# Nanobody mutations against a putative bacterial restriction endonuclease domain-containing protein

Target sequence: MILPGGFKLPNGAERSPDASWIHKDRWNSLTPAEKEKFAPLCPDFVAELMSPSDSLEKTRLKMQEYMENGARLGWLINRRQKQVEIYRPDQEVEILQNPQFLSGETILPDFTLDLTDIW

Starting nanobody, numbered sequentially like the target: QVQLVESGGGLVQAGGSLRLSCAASGYTIDDRAMGWFRQAPGKEREGVAAMLSLKDLILYADSVKGRFTISRDKGKNTVYLQMDSLKPEDTATYYCAANLHRGILGYFDQWGQGTQVTVSS

In silico complex, binder last:
Amino acid sequence: MILPGGFKLPNGAERSPDASWIHKDRWNSLTPAEKEKFAPLCPDFVAELMSPSDSLEKTRLKMQEYMENGARLGWLINRRQKQVEIYRPDQEVEILQNPQFLSGETILPDFTLDLTDIW
Amino acid sequence: QVQLVESGGGLVQAGGSLRLSCAASGYTIDDRAMGWFRQAPGKEREGVAAMLSLKDLILYADSVKGRFTISRDKGKNTVYLQMDSLKPEDTATYYCAANLHRGILGYFDQWGQGTQVTVSS
Repeated sequence: MILPGGFKLPNGAERSPDASWIHKDRWNSLTPAEKEKFAPLCPDFVAELMSPSDSLEKTRLKMQEYMENGARLGWLINRRQKQVEIYRPDQEVEILQNPQFLSGETILPDFTLDLTDIW
Repeated sequence: QVQLVESGGGLVQAGGSLRLSCAASGYTIDDRAMGWFRQAPGKEREGVAAMLSLKDLILYADSVKGRFTISRDKGKNTVYLQMDSLKPEDTATYYCAANLHRGILGYFDQWGQGTQVTVSS
């Protein structure tokens, strides 16, 4: 049995990012039933860690969808190319080659992702 | 009932090390977000380290990066925080926390009672 753990975005899509962050006030506004199925909101932060079988172009489309539906920061982590794409609403995608750390910026303040063990 | 029990705190001199343990009961930690938080007297609780899932996504607060290491032992259903190069500013009550809703950082709904860490200069 697969436990629910995803989100129903404003555009109606159901997505389960590899990691997400939601401000507690938004999460606490949901009923217990909503929390146990696809929660009807888009997270403030999302991360997608590509597996070897994932399509880069399909994953990029998913990241754009998150941004269009309310996410404020997104990370697409591509282990094969040792590349990270950083998504922000209404901005061009920033591409980093072989970064050692990623800042959480204002969305995950004072947090840093350590990529040393991911590569 | 879900319970988290921290242990391993104590008094240590600056530059020293401690290893905190968080034993979980009532659920399996394998696929859950787990984290360590701390609160010093008169300050707000702050995140220290978080382990998001089996996909090796581990976050550290900037103030502890390179000094602290979060890990887990699935066989013992336990999460650890190895704390090296301790500083007086690391003095705090350390809490283990779990998020029953997979992969959601910033919201933890299960908390331990805490273990005190005191670092003397």

All structures and binding effects below were computed, and confirming them would take experiments.

## CDR2 and CDR3 contacts

Step 1 changed binder Leu57 to Val, Ile58 to Arg and Leu59 to Asn. Leu59 had packed against target Leu113, while the other two only grazed the target. Computed binding went down, and no reliable pose emerged. Losing the nonpolar contact at 59 may have mattered, but the mutations could not be separated.

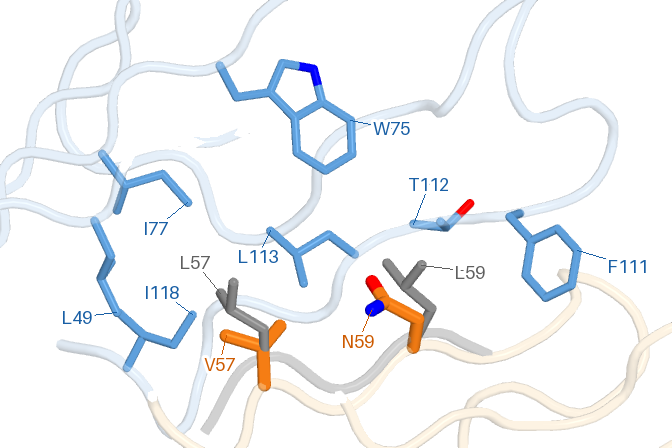
Leu59 to Asn and Leu57 to Val, overlaid on the earlier pose near target Leu49 and Leu113, with old side chains gray, new ones orange and target residues blue. Each close-up shows one of several predicted models, with close polar atoms joined by dashes; only those that persist from model to model count as bonds in the text.

Step 2 changed binder Ile104, which lay against target Phe7, Ile22 and Trp27, to Val. Predicted affinity was about the same, and Ile stayed. Val kept only the Ile22 contact, so a smaller nonpolar group apparently sufficed here.

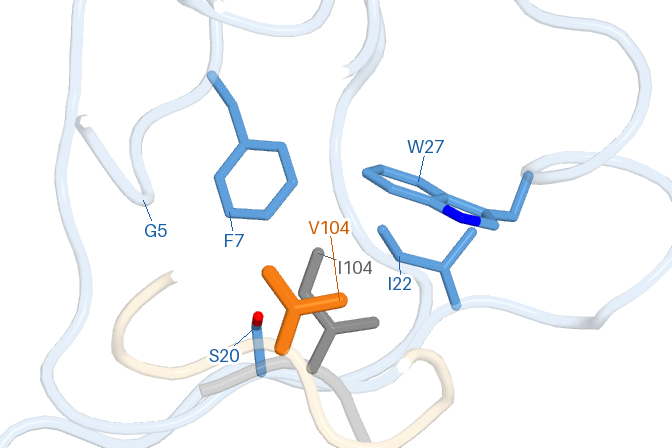
Ile104 to Val beside target Phe7, Ile22 and Trp27.

In step 3, binder Lys55, in marginal contact with target Asp18, Leu49 and Arg79, became Arg. The variant was predicted to bind worse and could not be placed with confidence. The charge was unchanged, and the contacts offered no explanation.

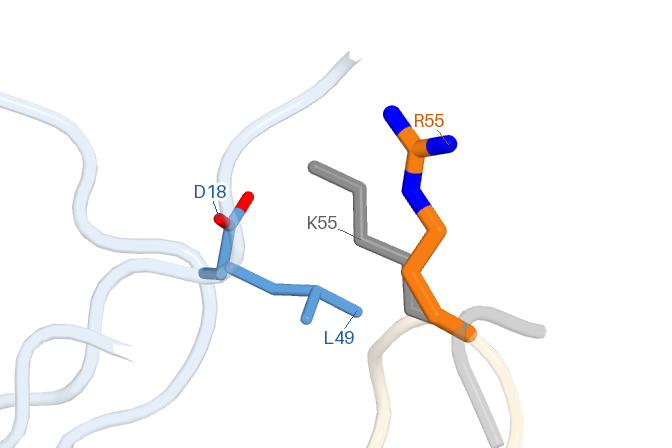
Lys55 to Arg beside target Asp18 and Leu49.

Step 4 combined binder Leu57 to Ile, Ile104 to Phe and Tyr107 to Arg. Leu57 had brushed target Ala19, Leu49, Ile77 and Ile118, while Ile104 and Tyr107 both leaned on target Trp27. The combination was predicted to be damaging. With no dependable pose, no single mutation could be blamed.

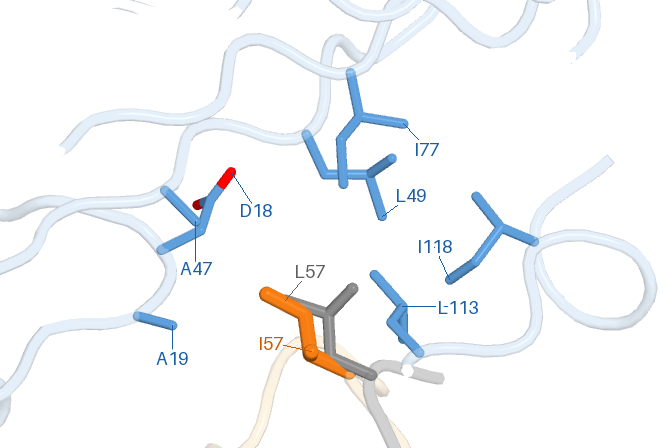
Leu57 to Ile among target Ala19, Leu49, Ile77 and Ile118.

Step 5 changed binder Leu52 to Asn, Ile58 to Thr and Tyr107 to Asp. The first two had skimmed target Ala19 and Leu113/Asp114, respectively, and Tyr107 had rested on target Trp27. Predicted affinity was lower and the pose uncertain. A negative charge beside the Trp27 ring was one possible cause.

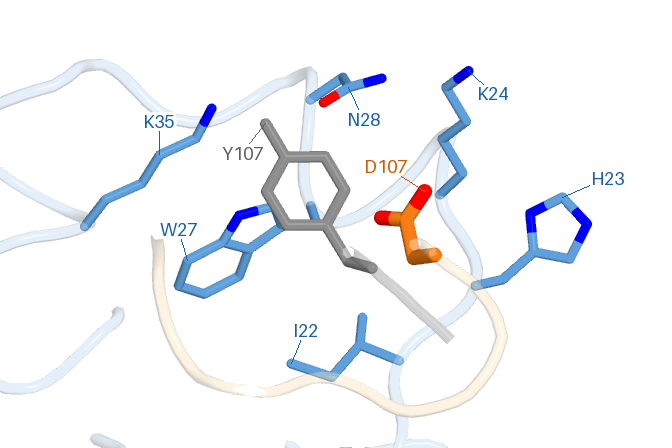
Tyr107 to Asp near target Ile22, Lys24 and Trp27.

Step 6 changed binder Ile58 to Lys alone, replacing a residue with only faint contacts to target Leu113 and Asp114. Computed binding went up, and this became the working design. Lys58 formed a salt bridge with target Asp117 and a backbone-to-backbone hydrogen bond with Asp114. Its positive charge probably suited this acidic stretch, although Arg had brought no gain amid the other mutations of step 1.

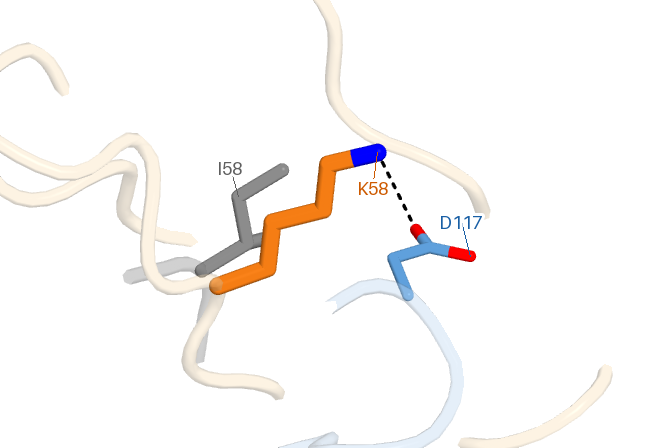
Ile58 to Lys beside target Asp117.

## The surface around target Trp27

Step 7 changed binder Leu100 to Arg, His101 to Phe and Ile104 to Phe. Of the old residues, only Ile104 had held steady contacts, with target Phe7, Ile22 and Trp27. The variant was predicted to bind better, and all three mutations were carried forward. Phe101 lay against target Gly5, Trp27 and Lys35, Phe104 met Trp21, Ile22 and Trp27, and Arg100 grazed Lys35. Broader coverage around Trp27 was a plausible reason, though individual contributions were unresolved.

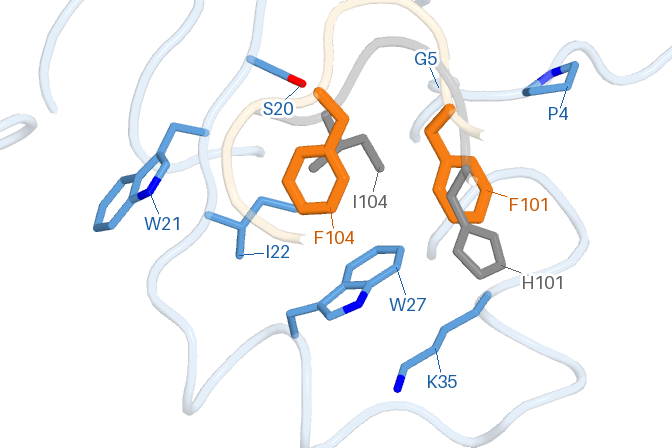
Ile104 to Phe and His101 to Phe near target Gly5, Trp21, Ile22, Trp27 and Lys35.

## CDR2 near target Asp18 and Leu113

Step 8 changed binder Lys55 to Tyr. In the working design, Lys55 now formed a salt bridge with target Asp18 and both packed against Leu49 and hydrogen-bonded to its backbone. The mutation was predicted to be tolerated, without gain, and Lys stayed. Tyr kept only the Leu49 packing, and binder Leu52 left target Ala19. The salt bridge thus seemed dispensable.

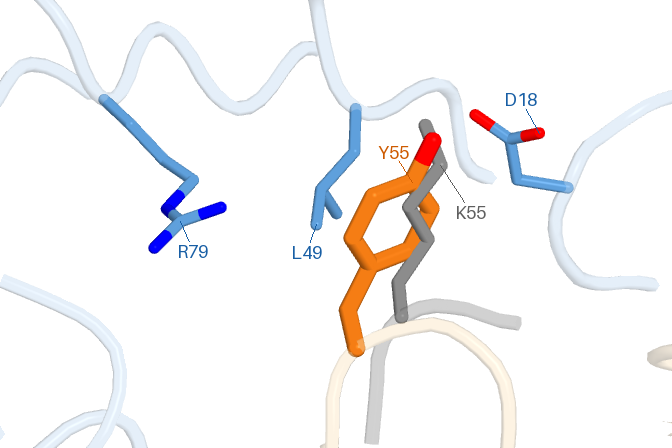
Lys55 to Tyr near target Asp18, Leu49 and Arg79.

Step 9 combined binder Lys55 to Phe, Leu59 to Gln and Leu105 to Trp. Lys55 had engaged target Asp18 and Leu49, Leu59 had covered Phe111 through Leu113, and Leu105 had touched Trp21 while pairing backbones with Ser20. Computed binding went down sharply, leaving no trustworthy pose. Since an aromatic residue at 55 had been tolerated, polarity at 59 or bulk at 105 seemed the likelier cause.

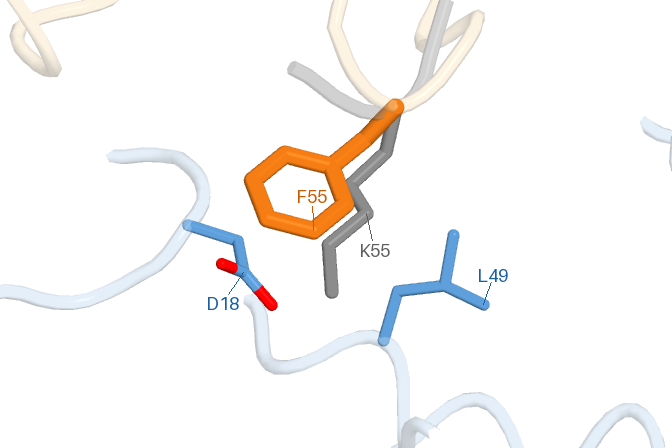
Lys55 to Phe, overlaid on the earlier pose beside target Asp18 and Leu49.

## CDR3 along target Ser20 to Trp27

Step 10 changed binder Phe104 to Leu and Tyr107 to Asn. Phe104 had contacted target Trp21, Ile22 and Trp27, and Tyr107 only Trp27. Predicted affinity was much higher, and both mutations entered the working design. Leu104 added target Ser20 to its contacts, while Asn107 stayed against Trp27 and hydrogen-bonded to the Ile22 backbone. Binder Phe101 also reached target Phe7 and Ala39, and binder Leu105 reached target Ala19. The two smaller side chains may together have let the loop settle more closely.

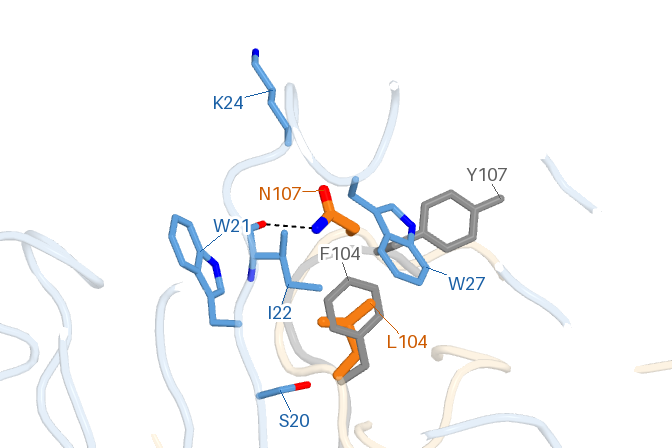
Phe104 to Leu and Tyr107 to Asn along target Ser20, Trp21, Ile22, Lys24 and Trp27.

## CDR2 near the target's C terminus

In step 11, binder Asp56 became Lys. Its starting salt bridge to target Arg79 had by then faded to light contact with Arg79 and Ile118. The reversal of charge was predicted to be advantageous and was kept. Lys56 packed against target Asp117, while binder Leu105 lost its contact with target Ala19. A positive group probably suited the acidic neighborhood, although no new salt bridge appeared.

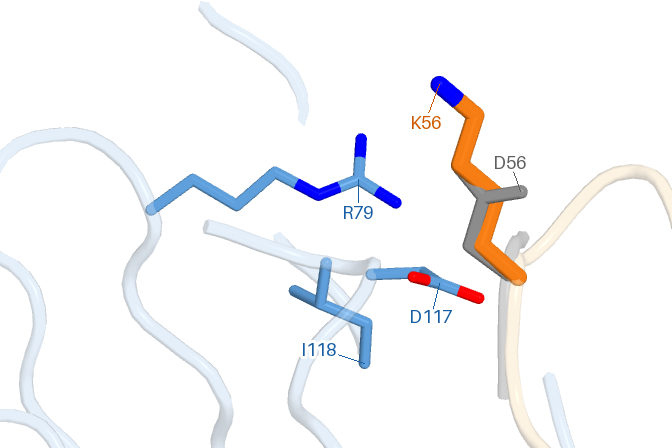
Asp56 to Lys near target Arg79, Asp117 and Ile118.

## CDR3 and the nonpolar patch under CDR2

Step 12 changed binder Leu104, seated against target Ser20, Trp21, Ile22 and Trp27, to Asp. The variant was predicted to bind far worse. Asp104 kept only glancing contacts, and distant ones shifted too, with binder Ala61 and Asp62 leaving target Phe111. Shielding a carboxylate from water against this largely nonpolar surface was probably costly.

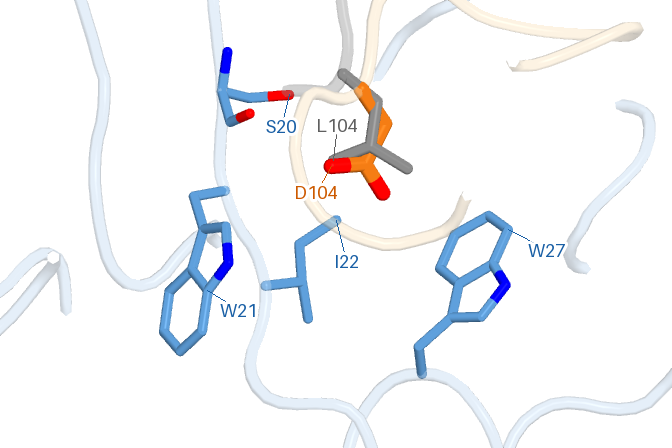
Leu104 to Asp beside target Ser20, Trp21, Ile22 and Trp27.

Step 13 changed binder Arg100 to Gly. Arg100 had lain against target Leu3 and shared a backbone hydrogen bond with it. Computed binding was essentially unchanged, and Arg stayed. Gly made little contact, but binder Arg102 formed a backbone hydrogen bond with target Pro4, suggesting that the target's N terminus could rearrange to compensate.

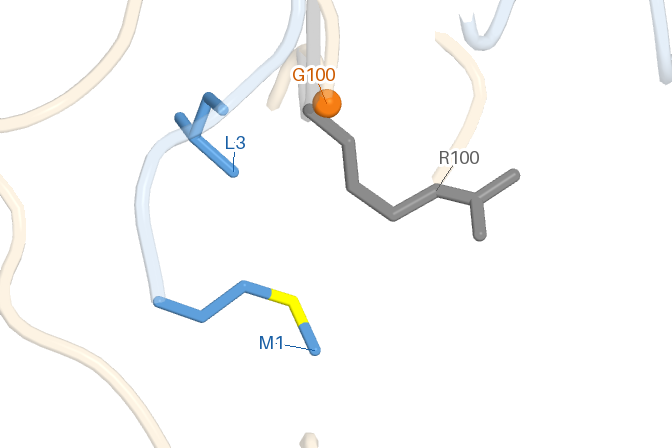
Arg100 to Gly near target Met1 and Leu3.

Step 14 combined binder Leu57 to Phe, Arg102 to His and Leu104 to Phe. Leu57 had packed against target Leu49 and Ile118, Arg102 had brushed Leu3 through Gly5, and Leu104 had contacted Ser20 through Ile22 and Trp27. Predicted affinity was much lower. Phe57 spread across more nonpolar residues and His102 engaged target Ile2 and Leu3, but Phe104 lost Ser20, and binder residues 59, 61 and 62 left target Phe111. Undoing part of step 10 may have contributed.

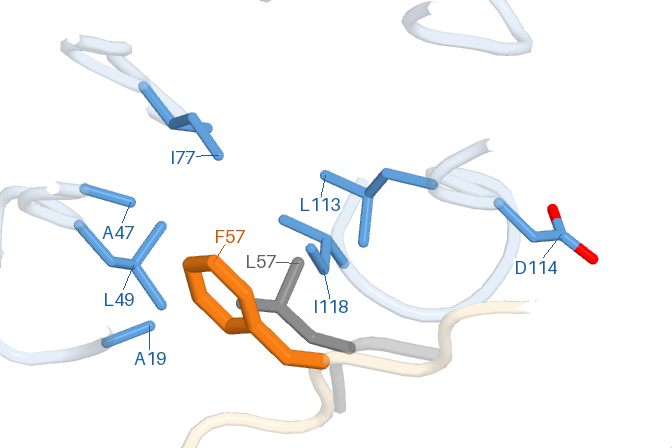
Leu57 to Phe among target Ala19, Ala47, Leu49, Ile77, Leu113 and Ile118.

Step 15 tested binder Leu57 to Phe alone, again replacing the side chain beside target Leu49 and Ile118. It was predicted to be tolerated but no better, so Leu stayed. Phe57 touched target Ala19, Ala47, Leu49, Trp75, Ile77 and Leu113, a gain perhaps offset by binder Leu59 leaving target Phe111. The drop in step 14 therefore probably involved His102, Phe104 or both.

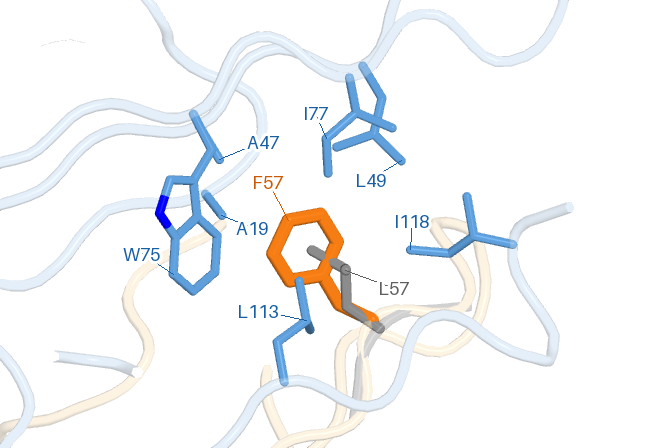
Leu57 to Phe among target Ala19, Leu49, Trp75, Ile77 and Leu113.

Step 16 changed binder Phe101, which contacted target Leu3, Gly5, Phe7, Trp27, Lys35 and Ala39, to Lys. Predicted affinity held level, and Phe stayed. Lys101 still packed against target Gly5, Phe7 and Trp27 and hydrogen-bonded to the backbones of Pro4, Gly6 and Lys37. Binder Arg100 gained a salt bridge with target Glu36. These polar contacts apparently made up for the missing ring.

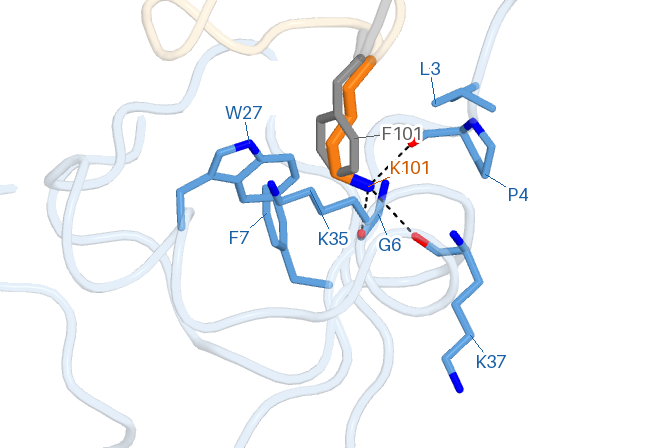
Phe101 to Lys near target Pro4, Gly6, Phe7, Trp27 and Lys37.

Step 17 changed binder Asn107 to Asp. Asn107 had hydrogen-bonded to the backbone of target Ile22 and touched Lys24 and Trp27. Computed binding went down steeply. Asp107 hydrogen-bonded to Trp27 but lost the Ile22 bond, and several binder contacts with target Phe111 and Asp117 disappeared. Despite its similar shape, Asp has no side-chain hydrogen bond donor and brings a charge, which together probably explained the loss.

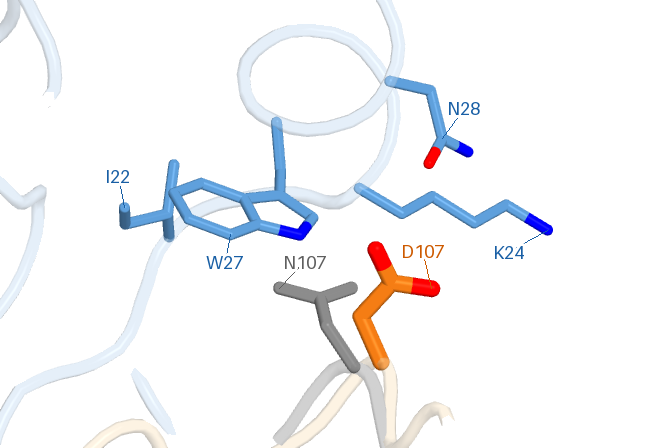
Asn107 to Asp near target Ile22, Lys24 and Trp27.

## The resulting design and the target's preferences

The best design was the working design from step 11, with Lys56, Lys58, Arg100, Phe101, Leu104 and Asn107. It had a confidently modelled interface and was predicted to bind far better than the starting nanobody.

Final sequence: QVQLVESGGGLVQAGGSLRLSCAASGYTIDDRAMGWFRQAPGKEREGVAAMLSLKKLKLYADSVKGRFTISRDKGKNTVYLQMDSLKPEDTATYYCAANRFRGLLGNFDQWGQGTQVTVSS

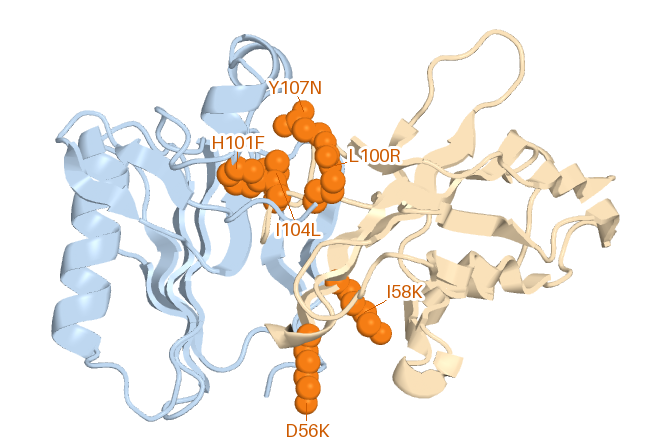
The final complex, with the target pale blue, the binder pale orange and side chains that differ from the start as orange spheres.

The predictions favored a binder anchored along two target strands. Binder Gly103 and Leu105 paired their backbones with target Ser20, while binder Lys58, Tyr60 and Asp62 paired with target Asp114, Thr112 and Asp110.

In CDR3, the preferred combination was a nonpolar Leu at 104, against target Trp21, Ile22 and Trp27, with a neutral Asn at 107 bonding to the Ile22 backbone. Position 101 accepted either Phe or Lys along target Phe7 and Trp27, and position 100 needed no side chain. In CDR2, the predictions favored Lys at both 56 and 58, near target Asp117. Leu or Phe suited 57, Lys or Tyr suited 55, and Leu59 was best left against target Phe111 and Leu113, although its polar replacements were tested only in combinations.

The clearest mutations to avoid were Asp at 104 or 107, followed by Arg at 55. Extra contacts alone did not ensure higher predicted affinity, and each large loss that yielded a pose also loosened the binder's contact with target Phe111.